# Mutating a minibinder against ribonuclease VapC

On ribonuclease VapC from Alphaproteobacteria, the binder covers a mostly helical surface where leucine, isoleucine and valine side chains lie among polar and charged ones.

Target sequence: MTRAEPLFLFDSNSCIYLINGTSLTLAARVEACDEGSIVTSAIAYAEVMIGARRQEVVEQASRLFGIIRPLPFDDAAAISYTSLPFRRGSFDRLIAAHAVSLGLTLVTNNECDFADIPGLRVENWTR

Starting binder, 92 residues: MSKKELEELIEEVAEENFSGIKAFILSQAIRKVVAEHLGLKNPANLSKQLGEEGIVEKKELIKKIKKRLRGVPKANKSAFERVEELERIIEN

Modelled complex:
């Protein structure tokens, strides 16, 4: 039986919005998606979990990441990163490179930050 | 009810209706109802905010959870039965 293929890669803020339940629009869009179509990056996982420990919401964050699987940031993702237009280093750019390497649509509320990346589809599910 | 039992109730109700991300979304909606009922600010960390006392007015909370469930499209019957079962336990 073939698993559904991922379509969307969530950035850190999109994961945080789900964990905290702070965007009804995002939640509605997620609810409409097929099971397994949403993933994230191990980079986003790391960033979110650091914050989750400080805010004492690790249990809910861990539950989300059991559903929206963090994918390993591998050599293909690293190669994609070297091909992006250079910007000051940030986790956002690594996550975007990860989406590029997988051919996935990046879901973020900061779509303007990625307008310089040709071939990357970007969607904002908070609007 | 205890802090741990509250968290478990929320997850059980959500998972009896849906699985995966849909259950997570319903769980978050129920947590918002609970946080509002108890005057808590963060739905994602209910048990941490309740402290040792943790005395929860069960009847009113269950009524609000049932109201929220009625607003969920295609909520299944077993979630309502689970909440009704807890209501009976609380009243006895």
């Amino acid at each position: 039986m073939t698993r559904a293929e991922p379509l969307f890669l969530f950035d850190s803020n999109s994961c945080i919005y789900l964990i905290n339940g702070t965007s009804l629009t995002l939640a509605a869009r997620v609810e409409a998606c097929d099971e397994g179509s949403i993933v994230t990056s191990a980079i986003a996982y790391a960033e979110v979990m650091i914050g989750a420990r400080r805010q004492e919401v690790v249990e809910q964050a861990s539950r989300l990441f059991g559903i929206i699987r963090p994918l390993p940031f591998d050599d293909a993702a690293a190669i994609s990163y070297t091909s992006l237009p250079f910007r000051r280093g940030s986790f956002d750019r690594l996550i975007a490179a990860h989406a590029v390497s997988l051919g996935l649509t990046l879901v973020t509320n900061n779509e303007c930050d990625f307008a310089d990346i040709p071939g990357l589809r970007v969607e904002n599910w908070t609007r | 009810m205890s802090k741990k039992e509250l968290e478990e109730l929320i997850e059980e109700v959500a998972e009896e209706n849906f699985s995966g991300i849909k259950a997570f979304i319903l769980s978050q909606a129920i947590r918002k109802v609970v946080a509002e009922h108890l005057g808590l600010k963060n739905p994602a960390n209910l048990s941490k905010q309740l402290g040792e006392e943790g005395i929860v007015e069960k009847k009113e909370l269950i009524k609000k959870i049932k109201k929220r469930l009625r607003g969920v499209p295609k909520a299944n019957k077993s979630a309502f039965e689970r909440v009704e079962e807890l209501e009976r336990i609380i009243e006895n």

Every structure and binding effect described here is predicted by computation, not measured. Each round mutates the template, the best binder so far, and only improvements carry forward. Residues belong to the binder unless marked as the target's.

## Round 1: leucine in place of Glu11, valine of Ile21, glutamate of Arg31, arginine of Lys48

These mutations weaken predicted binding. In the template, Glu11 forms a salt bridge with target Arg63, Lys48 forms one with target Glu56, and Ile21 rests against target Val30, Ile67 and Ile68. The mutant cannot be placed reliably, so the cause stays open.

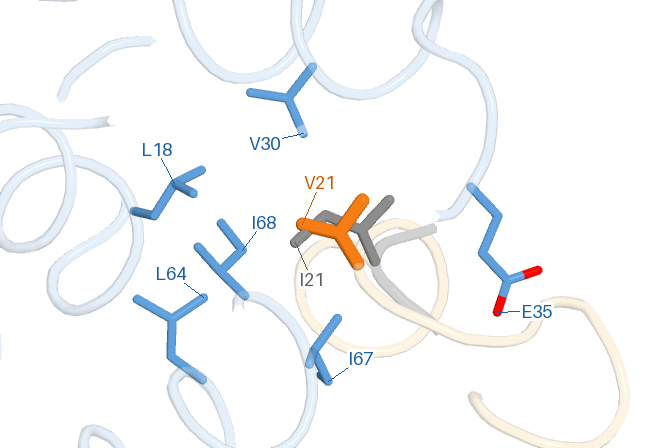
Valine (orange) in place of Ile21 (gray), with target residues including Val30, Ile67 and Ile68 in blue. In every panel, a dashed line is a polar contact in that particular model; the text counts only contacts that most of the models share.

## Round 2: valine in place of Phe24

Versus the template, the valine mutant is predicted to bind far worse. From helix 2, Phe24 reaches target Leu18, Ile19, Arg63, Leu64 and Ile67. With valine, no dependable binding arrangement emerges; it is probably too short to fill this largely hydrophobic site.

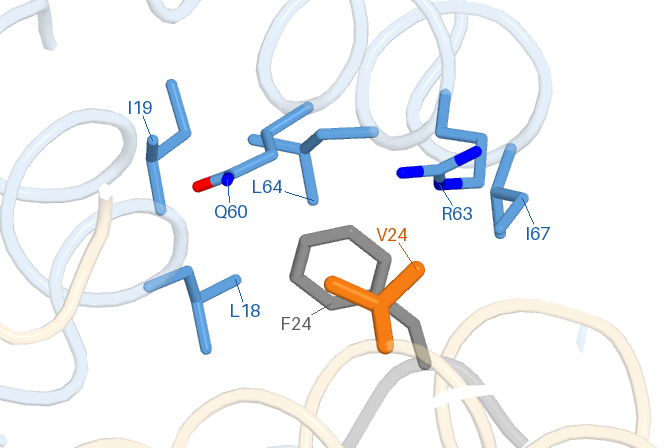
Valine in place of Phe24, with target Leu18, Ile19 and Leu64.

## Round 3: methionine in place of Ser27, asparagine of Arg31, alanine of Lys58

This combination is predicted to enhance affinity greatly and becomes the template. Met27 lies against target Arg63, where serine made no lasting contact, and Phe80 gains target Thr25. Asn31 only grazes target Gln60, while position 58 stays off the interface. Methionine's longer nonpolar chain plausibly helps, though its effect is not isolated.

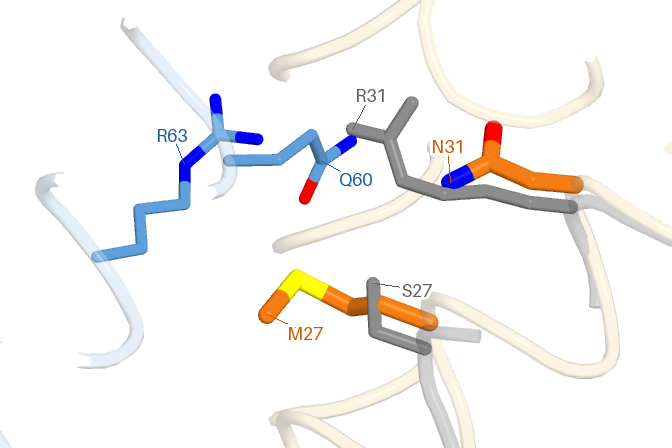
Asparagine in place of Arg31 and methionine of Ser27, with target Gln60 and Arg63.

## Round 4: arginine in place of Lys66

Arginine leaves predicted binding about unchanged. Neither side chain at this helix 3 position engages the target, and a new contact between Phe80 and target Ala28 brings no evident benefit.

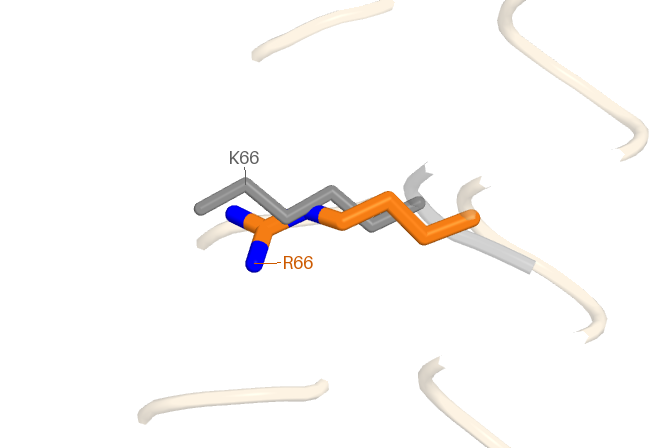
Arginine in place of Lys66, with no target residue nearby.

## Round 5: serine in place of Gln28

The serine mutant is modelled to bind about as well as the template. Gln28 hydrogen-bonds to the target backbone at Ile19; serine keeps that bond and adds one at target Leu18. A small hydrogen-bond donor apparently suffices.

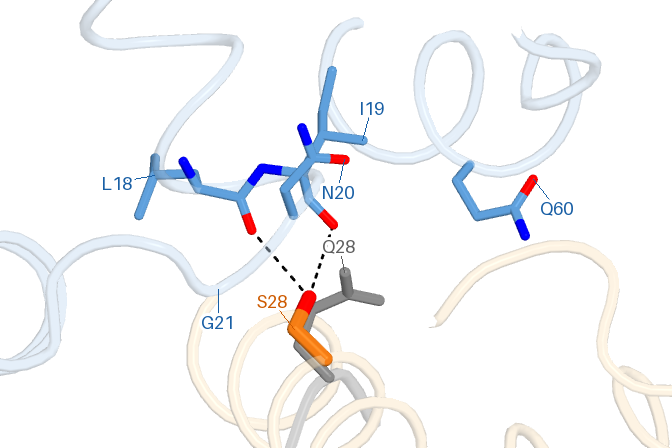
Serine in place of Gln28, with target Leu18 and Ile19.

## Round 6: lysine in place of Glu11, phenylalanine of Ile21, threonine of Lys48

Together these are predicted to reduce affinity. Phe21 reaches further than isoleucine, adding target Glu35, Ile38 and Ile68, but Lys11 brings positive charge against target Arg63, and Phe80 loses target Thr25. Those costs may outweigh the broader contact.

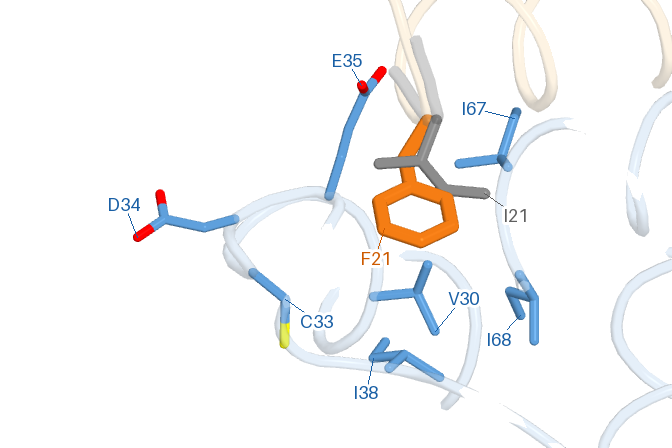
Phenylalanine in place of Ile21, with target Val30, Glu35 and Ile38.

## Round 7: arginine in place of Asn31

Restoring arginine strengthens predicted binding, and the template adopts it. Arg31 settles against target Gln60, which asparagine only brushed, suggesting that length matters here. The gain in round 3 therefore probably comes from Met27, Ala58 or both.

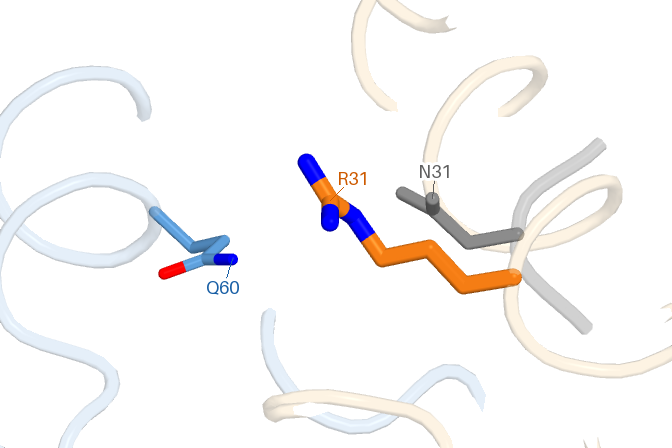
Arginine in place of Asn31, with target Gln60.

## Round 8: arginine in place of Glu11, leucine of Phe24, lysine of Ile25

Versus the template, this variant is predicted to bind far worse. Its placement is too uncertain to give contacts. Plausible costs include reversing the charge facing target Arg63, losing the Phe24 ring, and putting a charge where Ile25 covers target Ala27 and Val30.

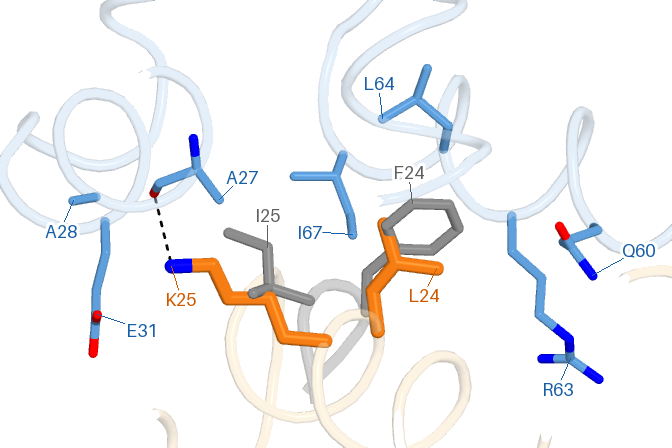
Leucine in place of Phe24 and lysine of Ile25, with target Ala27, Glu31 and Leu64.

## Round 9: lysine in place of Glu15, aspartate of Gln28, glutamate of Phe80

These mutations are expected to reduce affinity sharply. Lys15 forfeits a salt bridge to target Arg63. Asp28 hydrogen-bonds to target Gln60 instead of the backbone of target Ile19, and Glu80 keeps target Leu24 but loses target Thr25. Any of these losses could contribute.

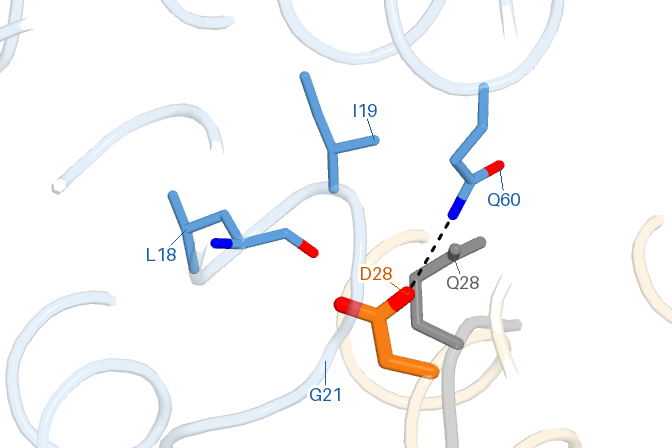
Aspartate in place of Gln28, with target Ile19, Gly21 and Gln60.

## Round 10: glutamate in place of Gly20, serine of Lys22, glutamate of Ala44

This set greatly weakens computed binding. Glu20 leans on target Ile67, Ser22 hydrogen-bonds to target Glu31, and Glu44 retains alanine's contacts. Although Ile25 loses target Val30, the contacts do not explain so large a decline.

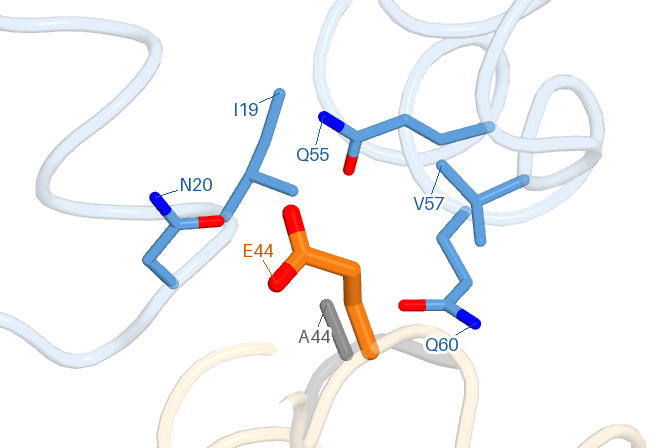
Glutamate in place of Ala44, with target Val57 and Gln60.

## Round 11: valine in place of Ile90

The valine mutant is predicted to bind about as well as the template. Neither residue at this helix 4 position holds a target contact, so losing a methyl group presumably matters little.

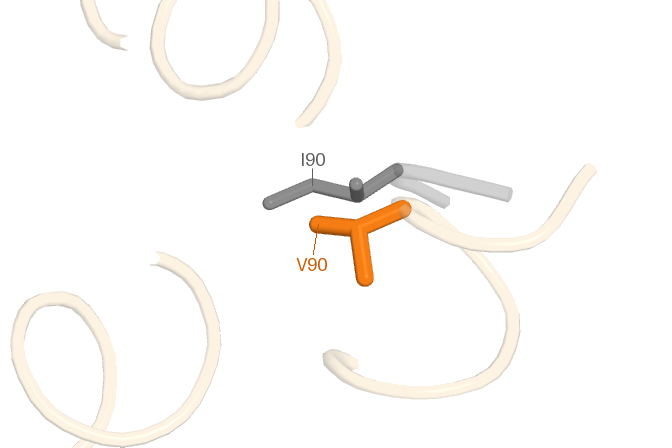
Valine in place of Ile90, with no target residue nearby.

## Round 12: serine in place of Glu7, tyrosine of Phe24, valine of Ile25

Compared with the template, this combination is predicted to reduce affinity. Tyr24 keeps the ring's contacts and adds a hydrogen bond to the backbone of target Gln60, while the shorter Val25 loses target Val30. Ser7 gives up only a glancing contact. Burying a hydroxyl or loosening the packing may cost more than the new bond returns.

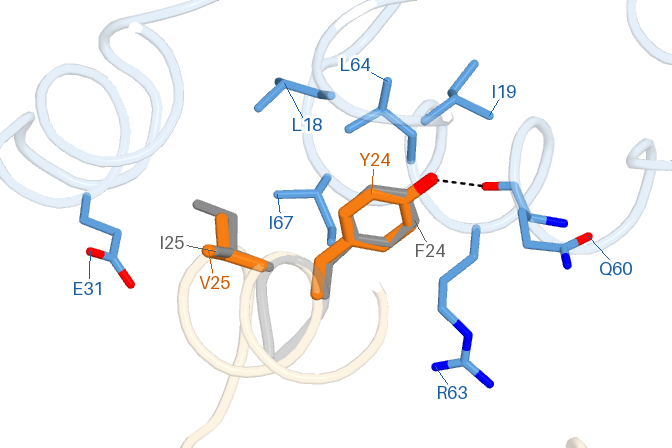
Tyrosine in place of Phe24 and valine of Ile25, with target Glu31, Gln60 and Leu64.

## Round 13: arginine in place of Lys22, methionine of Ala29, valine of Ile62, phenylalanine of Val83

These mutations strengthen predicted binding, and all enter the template. Arg22 adds a hydrogen bond to the backbone of target Glu31. Phe83 offers a larger nonpolar face to target Leu24, which Met29 also skims; Val62 lies off the interface. Better coverage of that leucine is one possible explanation.

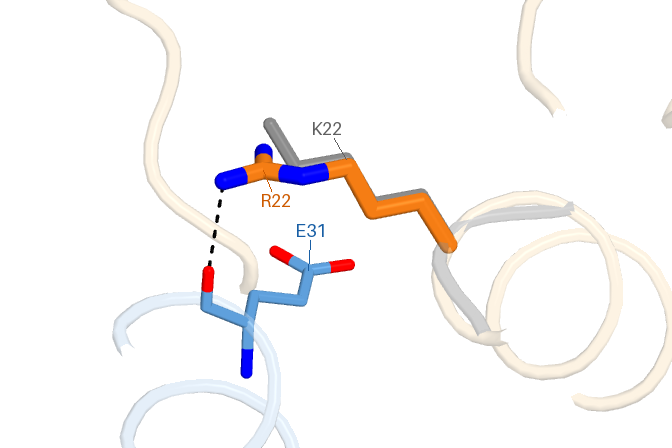
Arginine in place of Lys22, with target Glu31.

## Round 14: tryptophan in place of Met27, leucine of Gln28, histidine of Asn42, tryptophan of Ala44

Versus the template, this variant is computed to bind far worse. Both tryptophans gain contacts and His42 makes none, but Leu28 cannot form glutamine's hydrogen bonds to target Ile19 and Gln60. Arg31, Asn45 and Lys48 also lose contacts, perhaps because the added bulk displaces them.

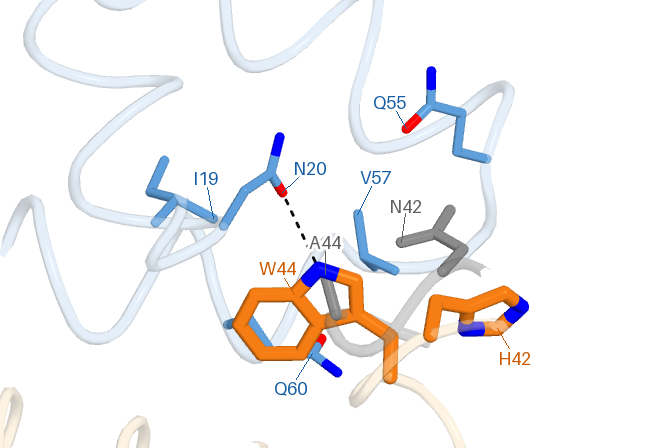
Tryptophan in place of Ala44 and histidine of Asn42, with target Asn20, Val57 and Gln60.

## Round 15: methionine in place of Ile21, tyrosine of Arg22, arginine of Ile25, serine of Lys32

This set is predicted to reduce affinity markedly. Arg25 forms a salt bridge with target Glu31 but gives up target Val30. Met21 spreads onto target Leu18 and Leu64, while Phe24 loses target Leu18 and Ile19, suggesting a disturbed hydrophobic center.

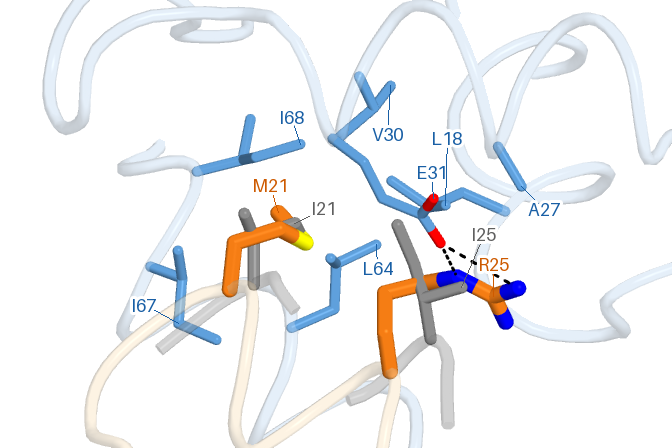
Methionine in place of Ile21 and arginine of Ile25, with target Leu18, Val30 and Glu31.

## Round 16: lysine in place of Glu15, tyrosine of Phe24, glutamate of Gln28, glutamate of Lys48

Together these greatly weaken modelled binding. Lys15 loses the salt bridge to target Arg63, Tyr24 loses target Leu18, and Glu28 bonds to the target backbone at Gly21 instead of Ile19. Glu48 sits near target Glu56, probably adding repulsion.

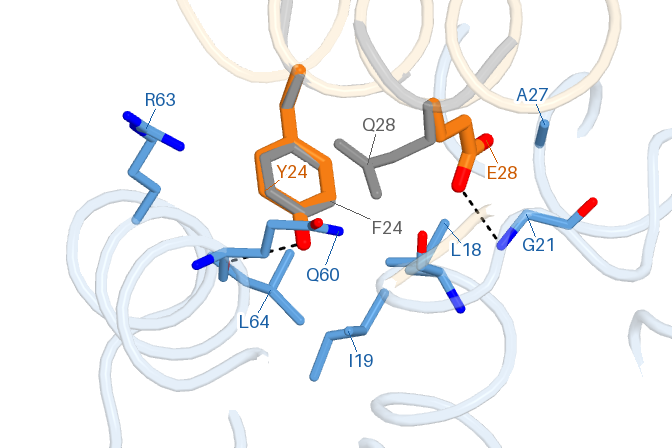
Tyrosine in place of Phe24 and glutamate of Gln28, with target Ile19, Gly21 and Gln60.

## Round 17: arginine in place of Glu11, methionine of Arg31, glutamate of Phe80, isoleucine of Phe83

This variant is expected to bind far worse than the template. Arg11 turns a salt bridge with target Arg63 into a meeting of like charges. Glu80 surrenders most of the ring's contact with target Leu24, Thr25 and Ala28, and Met31 scarcely reaches target Gln60. Both charge and packing probably suffer.

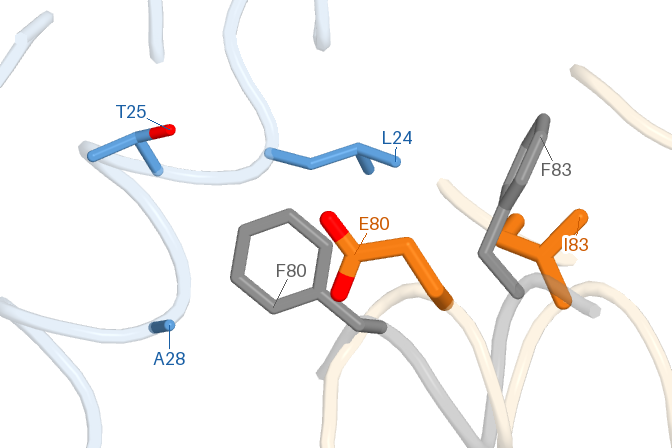
Glutamate in place of Phe80 and isoleucine of Phe83, with target Leu24, Thr25 and Ala28.

## Round 18: lysine in place of Arg22

Lysine is predicted to roughly preserve affinity, and the template keeps arginine. Lys22 still lies against target Glu31 without the backbone hydrogen bond, so the gain in round 13 probably owes more to the other mutations.

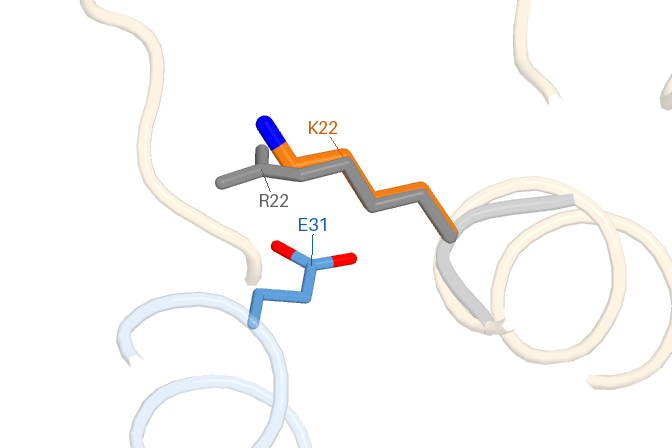
Lysine in place of Arg22, with target Glu31.

## The resulting design

The best design comes from round 13 and is predicted to bind far better than the start, with a confidently modelled interface. Its new residues are Arg22, Met27, Met29, Ala58, Val62 and Phe83.

Final sequence: MSKKELEELIEEVAEENFSGIRAFILMQMIRKVVAEHLGLKNPANLSKQLGEEGIVEAKELVKKIKKRLRGVPKANKSAFERFEELERIIEN

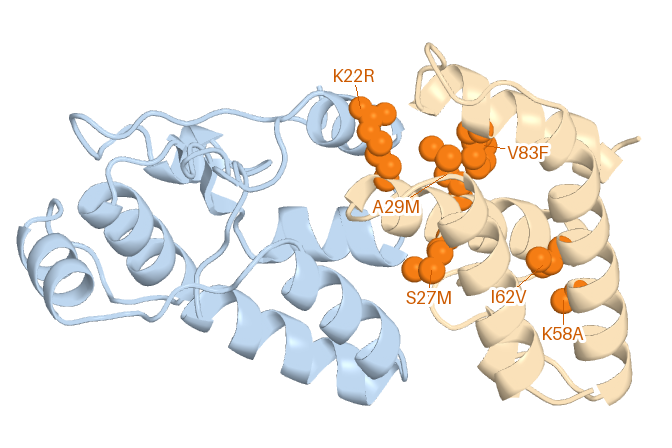
The final complex, target pale blue and binder pale orange, with side chains that differ from the start as orange spheres.

## What this target wants

The predictions favor a hydrophobic center on helix 2: phenylalanine at 24, flanked by isoleucines at 21 and 25 against target Val30. Around it they favor methionine at 27, a hydrogen-bond donor at 28 for the backbone of target Ile19, and arginine at 31. Evidence from combined mutations also supports acidic residues at 11 and 15 facing target Arg63, and aromatic rings at 80 and 83 over target Leu24.

The clearest thing to avoid is a small side chain at 24. Less certainly, the predictions disfavor positive charge at 11, 15 or 25, negative charge at 28 or 80, and bulk that gains contacts at the expense of existing hydrogen bonds.